# Nanobody mutations against a Brachyspira protein

The target is a reverse transcriptase domain-containing protein from Brachyspira.

Target sequence: MPDPLEDEGIEREVEKILLLGNDDENSLNMLDNLRRAILDLNLDLSIKYTDSKGTMSYYGVMTLPALIVNDELISYGEVLDREKIVNILKEKL

Starting nanobody, numbered sequentially along the chain: QVQLQESGGGLVQAGGSLRLSCAVSGSTSRIFFFDWYRQAPGKQRELVASLTIFGKKNYADSVKGRFTITRDNAKNTVYLQMNSLKPEDTAVYYCHAWRYTRGSGTIDTHYWGQGTQVTVSS

Structure prediction before any mutation:
């Protein structure tokens, strides 16, 4: 029986990008920069986007936004520009 | 699942105008970013315009002042008004959307349309 999330499940099995963020301007700017970087690199990846306190606690994050790539905390409490994110993704993916 | 279908492309003389439409269907209760991208033959795909849920619009420098992105929520349609078209604007134009839902365990996904050809002759 196919999983109702089969397409997302395939992406989640290779899912490598978590952005901790909420609806504030800094979080949404970071999300925008991250999605553009993914597209610049022609990557077929989804972004997990959440402000869950449990997830923040798991990664030891107190300040949004925060970028996690391959389960490694990359940054927190700042908005990375698009070019910096491109370089990070090239190195970590 | 969200589907995007572009229309409104075609052949136009330089200096002319076209309006591209992107019809959005499926489960669309939260779509936060809409983009128009374009790709000319032999070139990398480039961002042309973007629109956030808060109404912030961003444009590539090459189209600023000539192109306008808008959304009609009642019709679930995003538009790209292209004025003062130049031969350099010739490309396949793609509608793109990101959906996200804030919360624990939420997965954001993105969707592409099939593209519509715009050809601007001298």
């Amino acid at each position: 029986m196919p999983d109702p999330l089969e397409d997302e499940g395939i992406e989640r099995e290779v899912e490598k990008i978590l952005l901790l963020g909420n609806d504030d301007e800094n979080s949404l700017n970071m999300l925008d920069n991250l999605r553009r970087a993914i597209l610049d690199l022609n990557l077929d990846l989804s972004i997990k986007y959440t402000d869950s306190k449990g997830t923040m606690s798991y990664y030891g994050v107190m300040t949004l936004p925060a970028l996690i790539v391959n389960d490694e905390l990359i940054s927190y409490g700042e908005v990375l520009d698009r070019e910096k994110i491109v370089n990070i993704l090239k190195e970590k993916l | 699942q969200v589907q995007l279908q572009e229309s409104g492309g075609g052949l136009v003389q330089a200096g002319g105008s076209l309006r591209l439409s992107c019809a959005v269907s499926g489960s669309t209760s939260r779509i936060f970013f809409f983009d128009w991208y374009r790709q000319a033959p032999g070139k990398q795909r480039e961002l042309v315009a973007s629109l956030t849920i808060f109404g912030k619009k961003n444009y590539a420098d090459s189209v600023k002042g000539r192109f306008t992105i808008t959304r009609d929520n009642a019709k679930n349609t995003v538009y790209l008004q292209m004025n003062s078209l130049k031969p350099e604007d010739t490309a396949v134009y793609y509608c793109h959307a990101w959906r996200y839902t804030r919360g624990s365990g939420t997965i954001d996904t993105h969707y592409w349309g099939q593209g519509t050809q715009v050809t601007v002759s001298s």

All structures and binding outcomes here are computer predictions, not measurements.

## Round 1

Q: The starting nanobody is the baseline, and its contacts are unknown because it has no reliable pose. F33H puts a smaller, more polar ring in CDR1. Would this make a stronger or a weaker candidate for binding?

A: Weaker, the prediction suggests. The variant also lacks a reliable pose, so contacts cannot explain the loss.

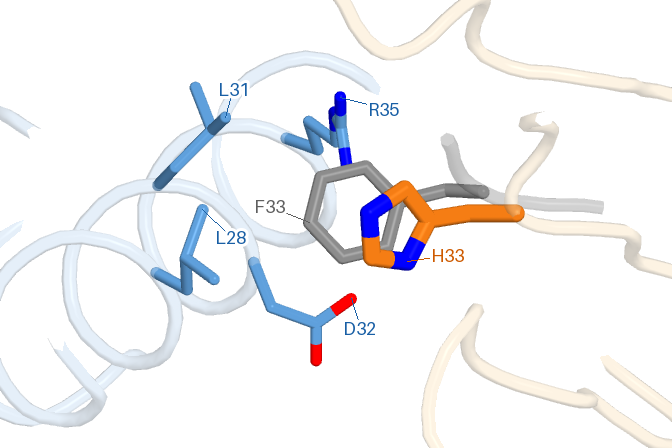
F33H near target L28, L31, D32 and R35, with the old side chain gray, the new one orange and target residues blue. The close-ups each come from a single predicted structure, whose polar contacts are dashed; the description keeps to bonds found in a majority of the models.

## Round 2

Q: G103S gives a flexible CDR3 glycine a small hydroxyl side chain. Does the variant lose predicted affinity?

A: Yes, predicted affinity is lost. The loop may need glycine's backbone freedom, though no dependable structure supports that guess.

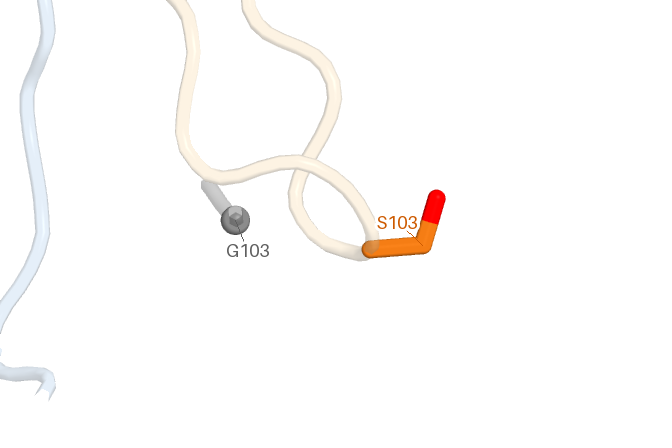
G103S, with the old binder overlaid on the new pose and no target residue close enough to draw.

## Round 3

Q: Good or bad for binding: Y100T, which trades a CDR3 aromatic ring for a short, branched alcohol?

A: Neither, as modelled. The nanobody's placement remains uncertain, and the baseline keeps its tyrosine.

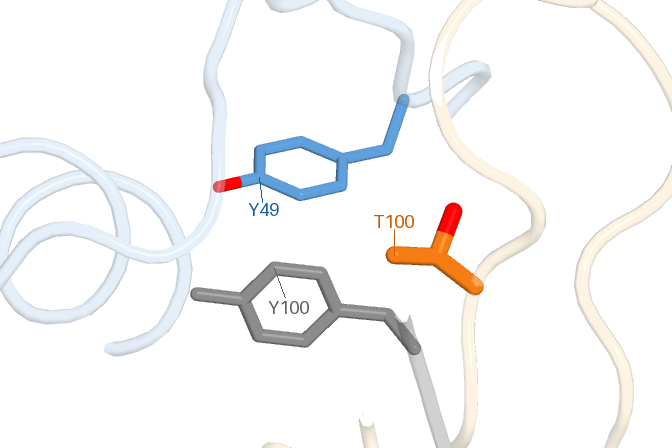
Y100T near target Y49, with the old binder overlaid on the new pose.

## Round 4

Q: S50L replaces a small polar CDR2 residue with a larger hydrophobic one. Is the candidate stronger or weaker?

A: It is predicted to be weaker. Added bulk or the missing hydroxyl could be responsible, but there are no trustworthy contacts to check.

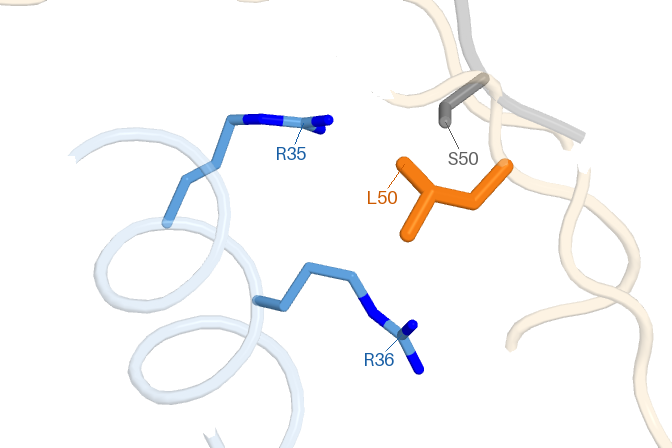
S50L near target R35 and R36.

## Round 5

Q: F54L/D108S removes an aromatic ring from CDR2 and a negative charge from CDR3. Does the pair cost affinity?

A: No, predicted affinity is roughly preserved, and neither mutation is adopted. The pose is still unresolved, and the two effects could be small or could cancel.

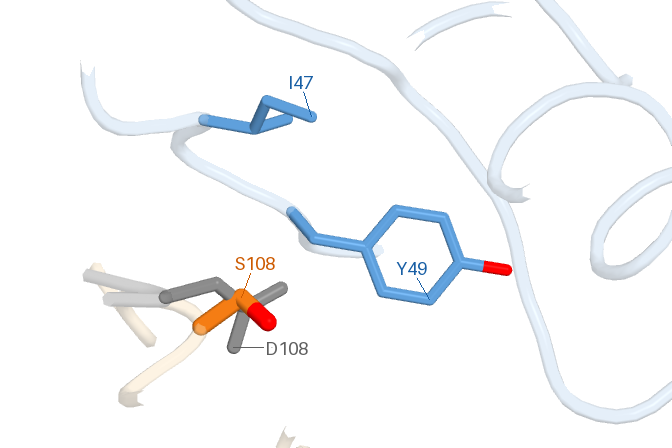
D108S near target I47 and Y49.

## Round 6

Q: Good or bad for binding: F33Y, which adds a hydroxyl to the CDR1 ring?

A: Bad, according to the prediction. Both replacements for F33 are more polar and both do worse, hinting at a preference for a nonpolar ring.

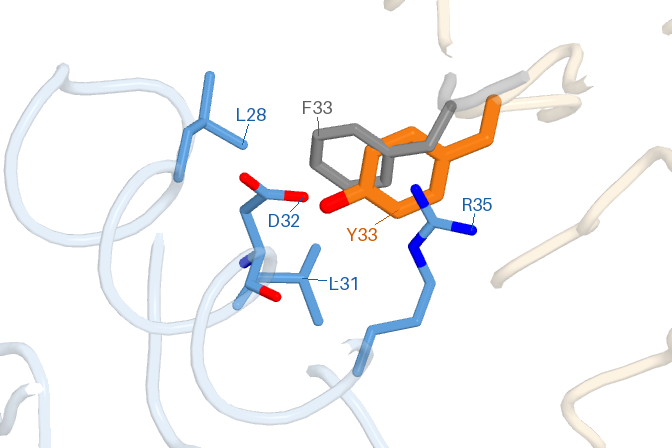
F33Y near target L28, L31, D32 and R35.

## Round 7

Q: Would F54E, with a carboxylate in place of the CDR2 ring, bind more strongly or more weakly?

A: More weakly, as computed. Leucine is tolerated here alongside D108S, so hydrophobic character may matter, although the binding geometry is unknown.

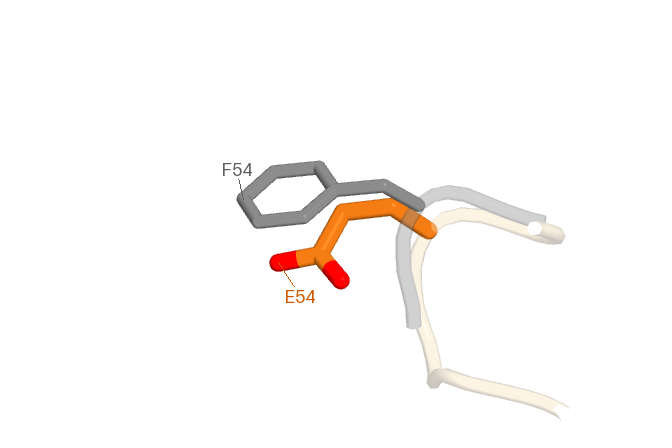
F54E, with the old binder overlaid on the new pose and no target residue close enough to draw.

## Round 8

Q: S50E/R99K adds an acid to CDR2 and exchanges one positive CDR3 residue for another. Is affinity lost?

A: No, modelled affinity stays about level, and the baseline stands. No convincing pose emerges to help separate the two effects.

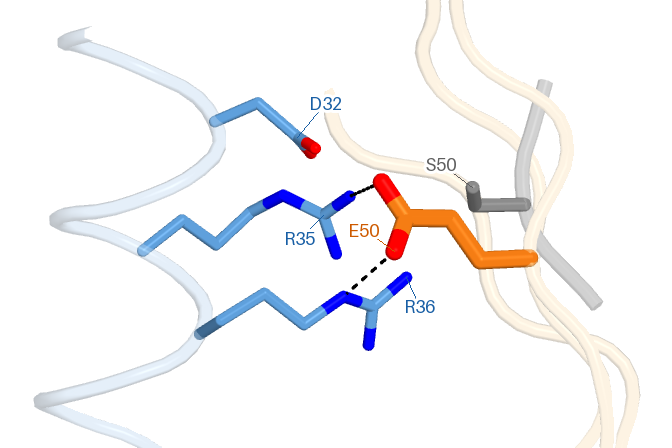
S50E near target D32, R35 and R36.

## Round 9

Q: Good or bad for binding: D35Q, which turns a CDR1 acid into a longer, neutral amide?

A: The prediction says bad. The charge may be useful, but this uncertain complex identifies no partner for it.

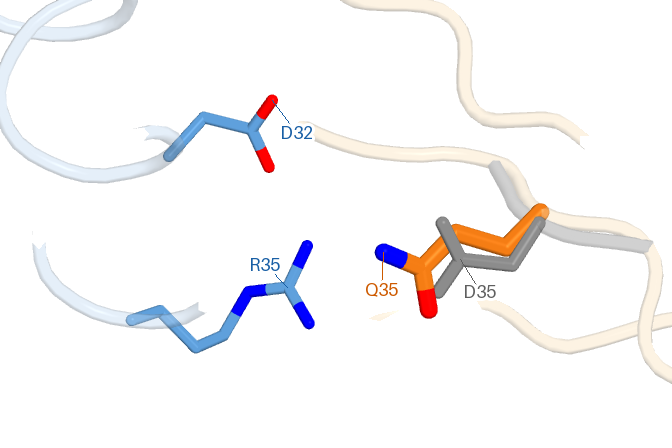
Binder D35Q near target D32 and R35, with the old binder overlaid on the new pose.

## Round 10

Q: D35I makes the same binder position branched and hydrophobic. Is this a stronger or a weaker candidate?

A: Weaker in the model, again without a settled pose. Polar and nonpolar replacements both do worse, which points tentatively to the lost negative charge.

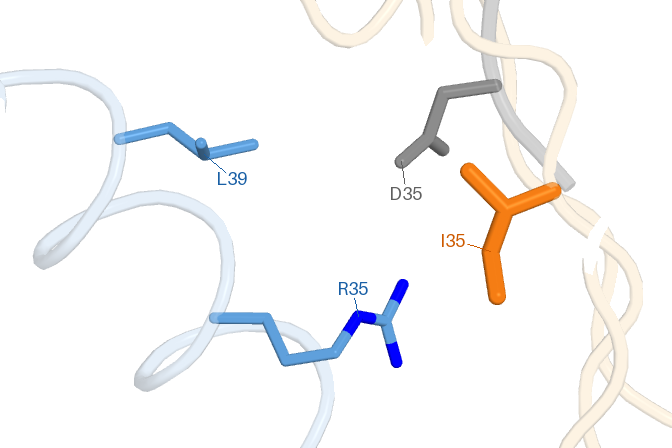
Binder D35I near target R35 and L39.

## Round 11

Q: R102P/I107P puts two prolines into CDR3, replacing a positive residue and a hydrophobic one with no established contacts. Does the variant lose affinity?

A: No, it gains a great deal of predicted affinity and becomes the baseline. A definite pose appears, in which P102 rests against D23 in a target loop while P107 makes no consistent target contact.

Proline restricts the backbone, so the pair may hold CDR3 in a shape suited to the target. Removing the original side chains could also help, and neither mutation can be credited alone.

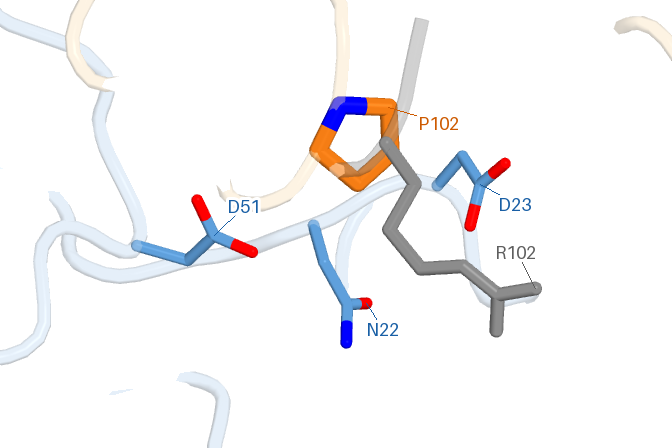
R102P near target N22, D23 and D51, with the old binder overlaid on the new pose.

## Round 12

Q: In the new baseline's CDR2, S50 hydrogen-bonds to target helix residues D32 and R36, while F54 lies against target D23, D24, E25 and L28. Good or bad for binding: S50D/F54Y?

A: Very bad, as predicted by the model. D50 forms a salt bridge with target R36 but sits close to the negative D32. Y54 keeps most of the ring's packing and hydrogen-bonds to the target's D23 backbone. Binder N58 gains packing against R36, while binder F33, Q44 and L47 lose their contacts with target L28, N42 and R35, respectively.

Repulsion from D32 plausibly shifts the interface despite the salt bridge, though the tyrosine may share the blame.

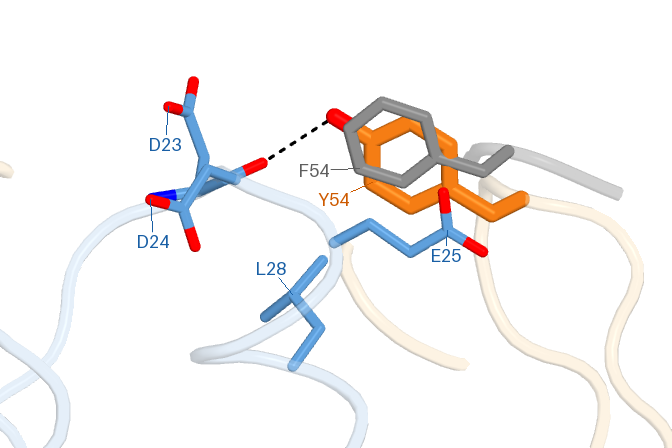
F54Y near target D23, D24, E25 and L28.

## Round 13

Q: Y100 in CDR3 now lies against target strand residues Y49 and T50, and hydrogen-bonds to T50 and D51, including the D51 backbone. Would Y100T make this baseline a stronger or a weaker candidate?

A: Far weaker, by prediction. T100 still touches Y49 but loses the hydrogen bonds, probably because it is too short. Binder P102 moves from target D23 to N22 and D51, binder F32 loses target Y49, and binder N58 gains packing against target R36.

The same mutation is neutral in round 3. The tyrosine's value seems to show only once the nanobody has a pose that uses it.

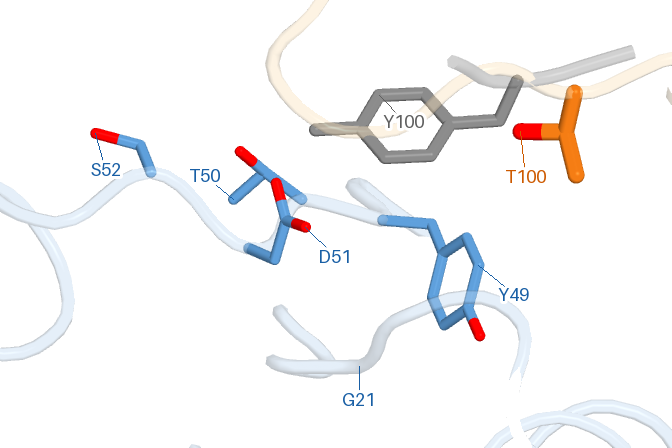
Y100T near target G21, Y49, T50, D51 and S52.

## Round 14

Q: F54Q/P102S puts polar residues in place of the CDR2 ring that covers target D23, D24, E25 and L28, and the CDR3 proline that touches D23. Does affinity fall?

A: Yes, predicted affinity falls sharply. Q54 hydrogen-bonds to the target's D23 backbone but packs only against E25, and binder I53 also loses L28. Further hydrogen bonds join binder S102 to target D51 and binder K56 to target N29.

These bonds apparently cannot make up for lost hydrophobic packing, lost loop stiffness or both. Polar groups must give up water to pair, so a new hydrogen bond often yields little.

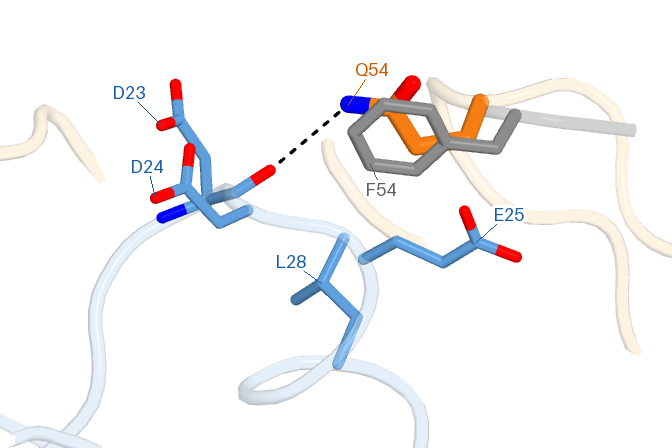
F54Q near target D23, D24, E25 and L28.

## Round 15

Q: W98 in CDR3 presses against L31 and R35 on the target helix. Good or bad for binding: W98F, with its smaller ring?

A: Good. Predicted binding improves, and the mutation joins the baseline. F98 keeps target L31 and touches Y49 instead of R35, while binder D108 also comes against Y49. The compact, nonpolar ring may fit better between the target's helix and strand.

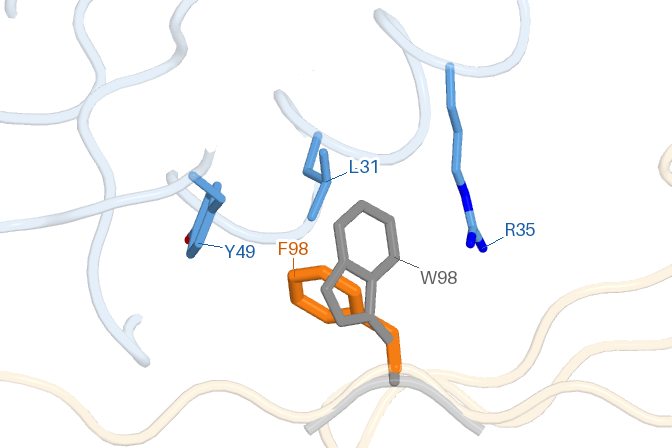
W98F near target L31, R35 and Y49.

## Round 16

Q: S50W puts a bulky indole where the CDR2 serine hydrogen-bonds to target D32 and R36. Is the candidate stronger or weaker?

A: Much weaker in the prediction, and the nanobody can no longer be placed reliably. Tryptophan probably crowds the helix and sacrifices the serine's bonds. This agrees with the loss for leucine, while glutamate's neutral result comes with a second mutation and no settled pose.

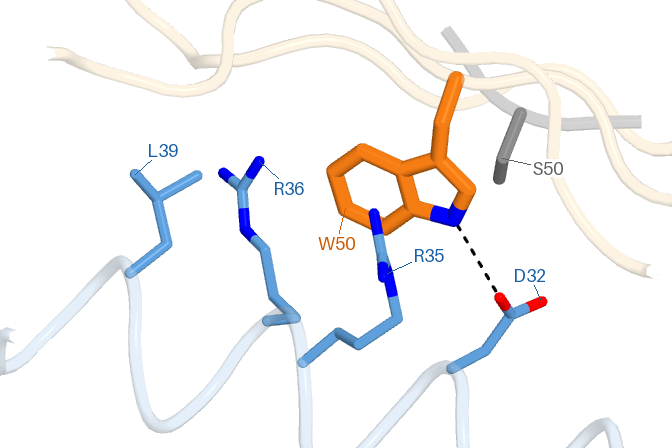
S50W near target D32, R35, R36 and L39.

## Round 17

Q: D108 in CDR3 sits against target Y49. Does D108S, which makes it smaller and uncharged, lose affinity?

A: No, it gains predicted affinity and is carried forward. S108 only grazes Y49, so new contacts do not explain the gain. Removing a charge beside an aromatic ring, on an acidic target, may relieve a desolvation or repulsion penalty. In round 5, F54L or the unsettled pose could mask that benefit.

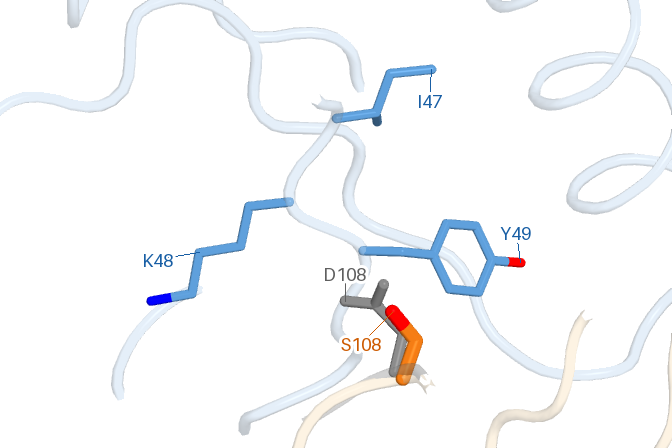
D108S near target I47, K48 and Y49.

## What this target wants from a binder

The best design overall is W98F/R102P/I107P/D108S, which has a confidently modelled interface and is predicted to bind far better than the start.

Final sequence: QVQLQESGGGLVQAGGSLRLSCAVSGSTSRIFFFDWYRQAPGKQRELVASLTIFGKKNYADSVKGRFTITRDNAKNTVYLQMNSLKPEDTAVYYCHAFRYTPGSGTPSTHYWGQGTQVTVSS

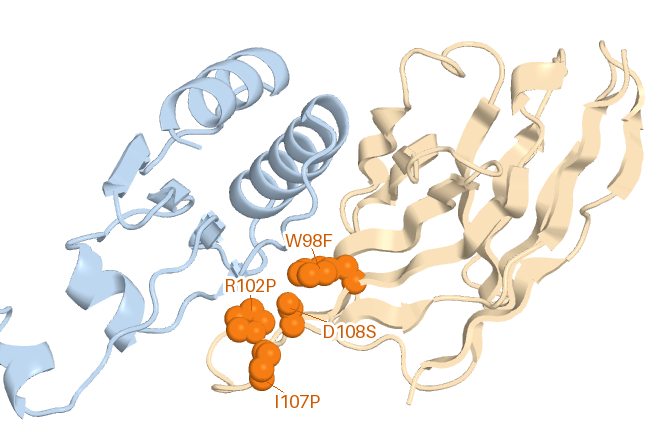
The whole final complex, with the target pale blue, the binder pale orange and the side chains that differ from the start as orange spheres.

Along the target helix, the predictions favor nonpolar side chains over L28 and L31, supplied by binder F32, F33, I53, F54 and F98. Phenylalanine is preferred to histidine or tyrosine at 33, and to tryptophan at 98. The helix's charged residues suit an acid at binder position 35, which forms a salt bridge with target R35, and a small serine at 50, which joins N58 in hydrogen-bonding to target D32 and R36. Framework L47 adds packing against target R35, R36 and L39, though its contribution is untested.

At the target's strand and loops, the predictions favor tyrosine at binder position 100, long enough to pack against Y49 and hydrogen-bond to T50 and D51. They also favor the proline pair at 102 and 107 and a small, neutral residue at 108. Binder R30, also untested, forms a salt bridge with target D23.

The predictions argue against bulk at binder position 50, neutralizing 35 and shortening 100. Less certainly, because the evidence comes mostly from paired mutations, they disfavor aspartate at 50 and trading the ring at 54 or the proline at 102 for extra hydrogen bonds.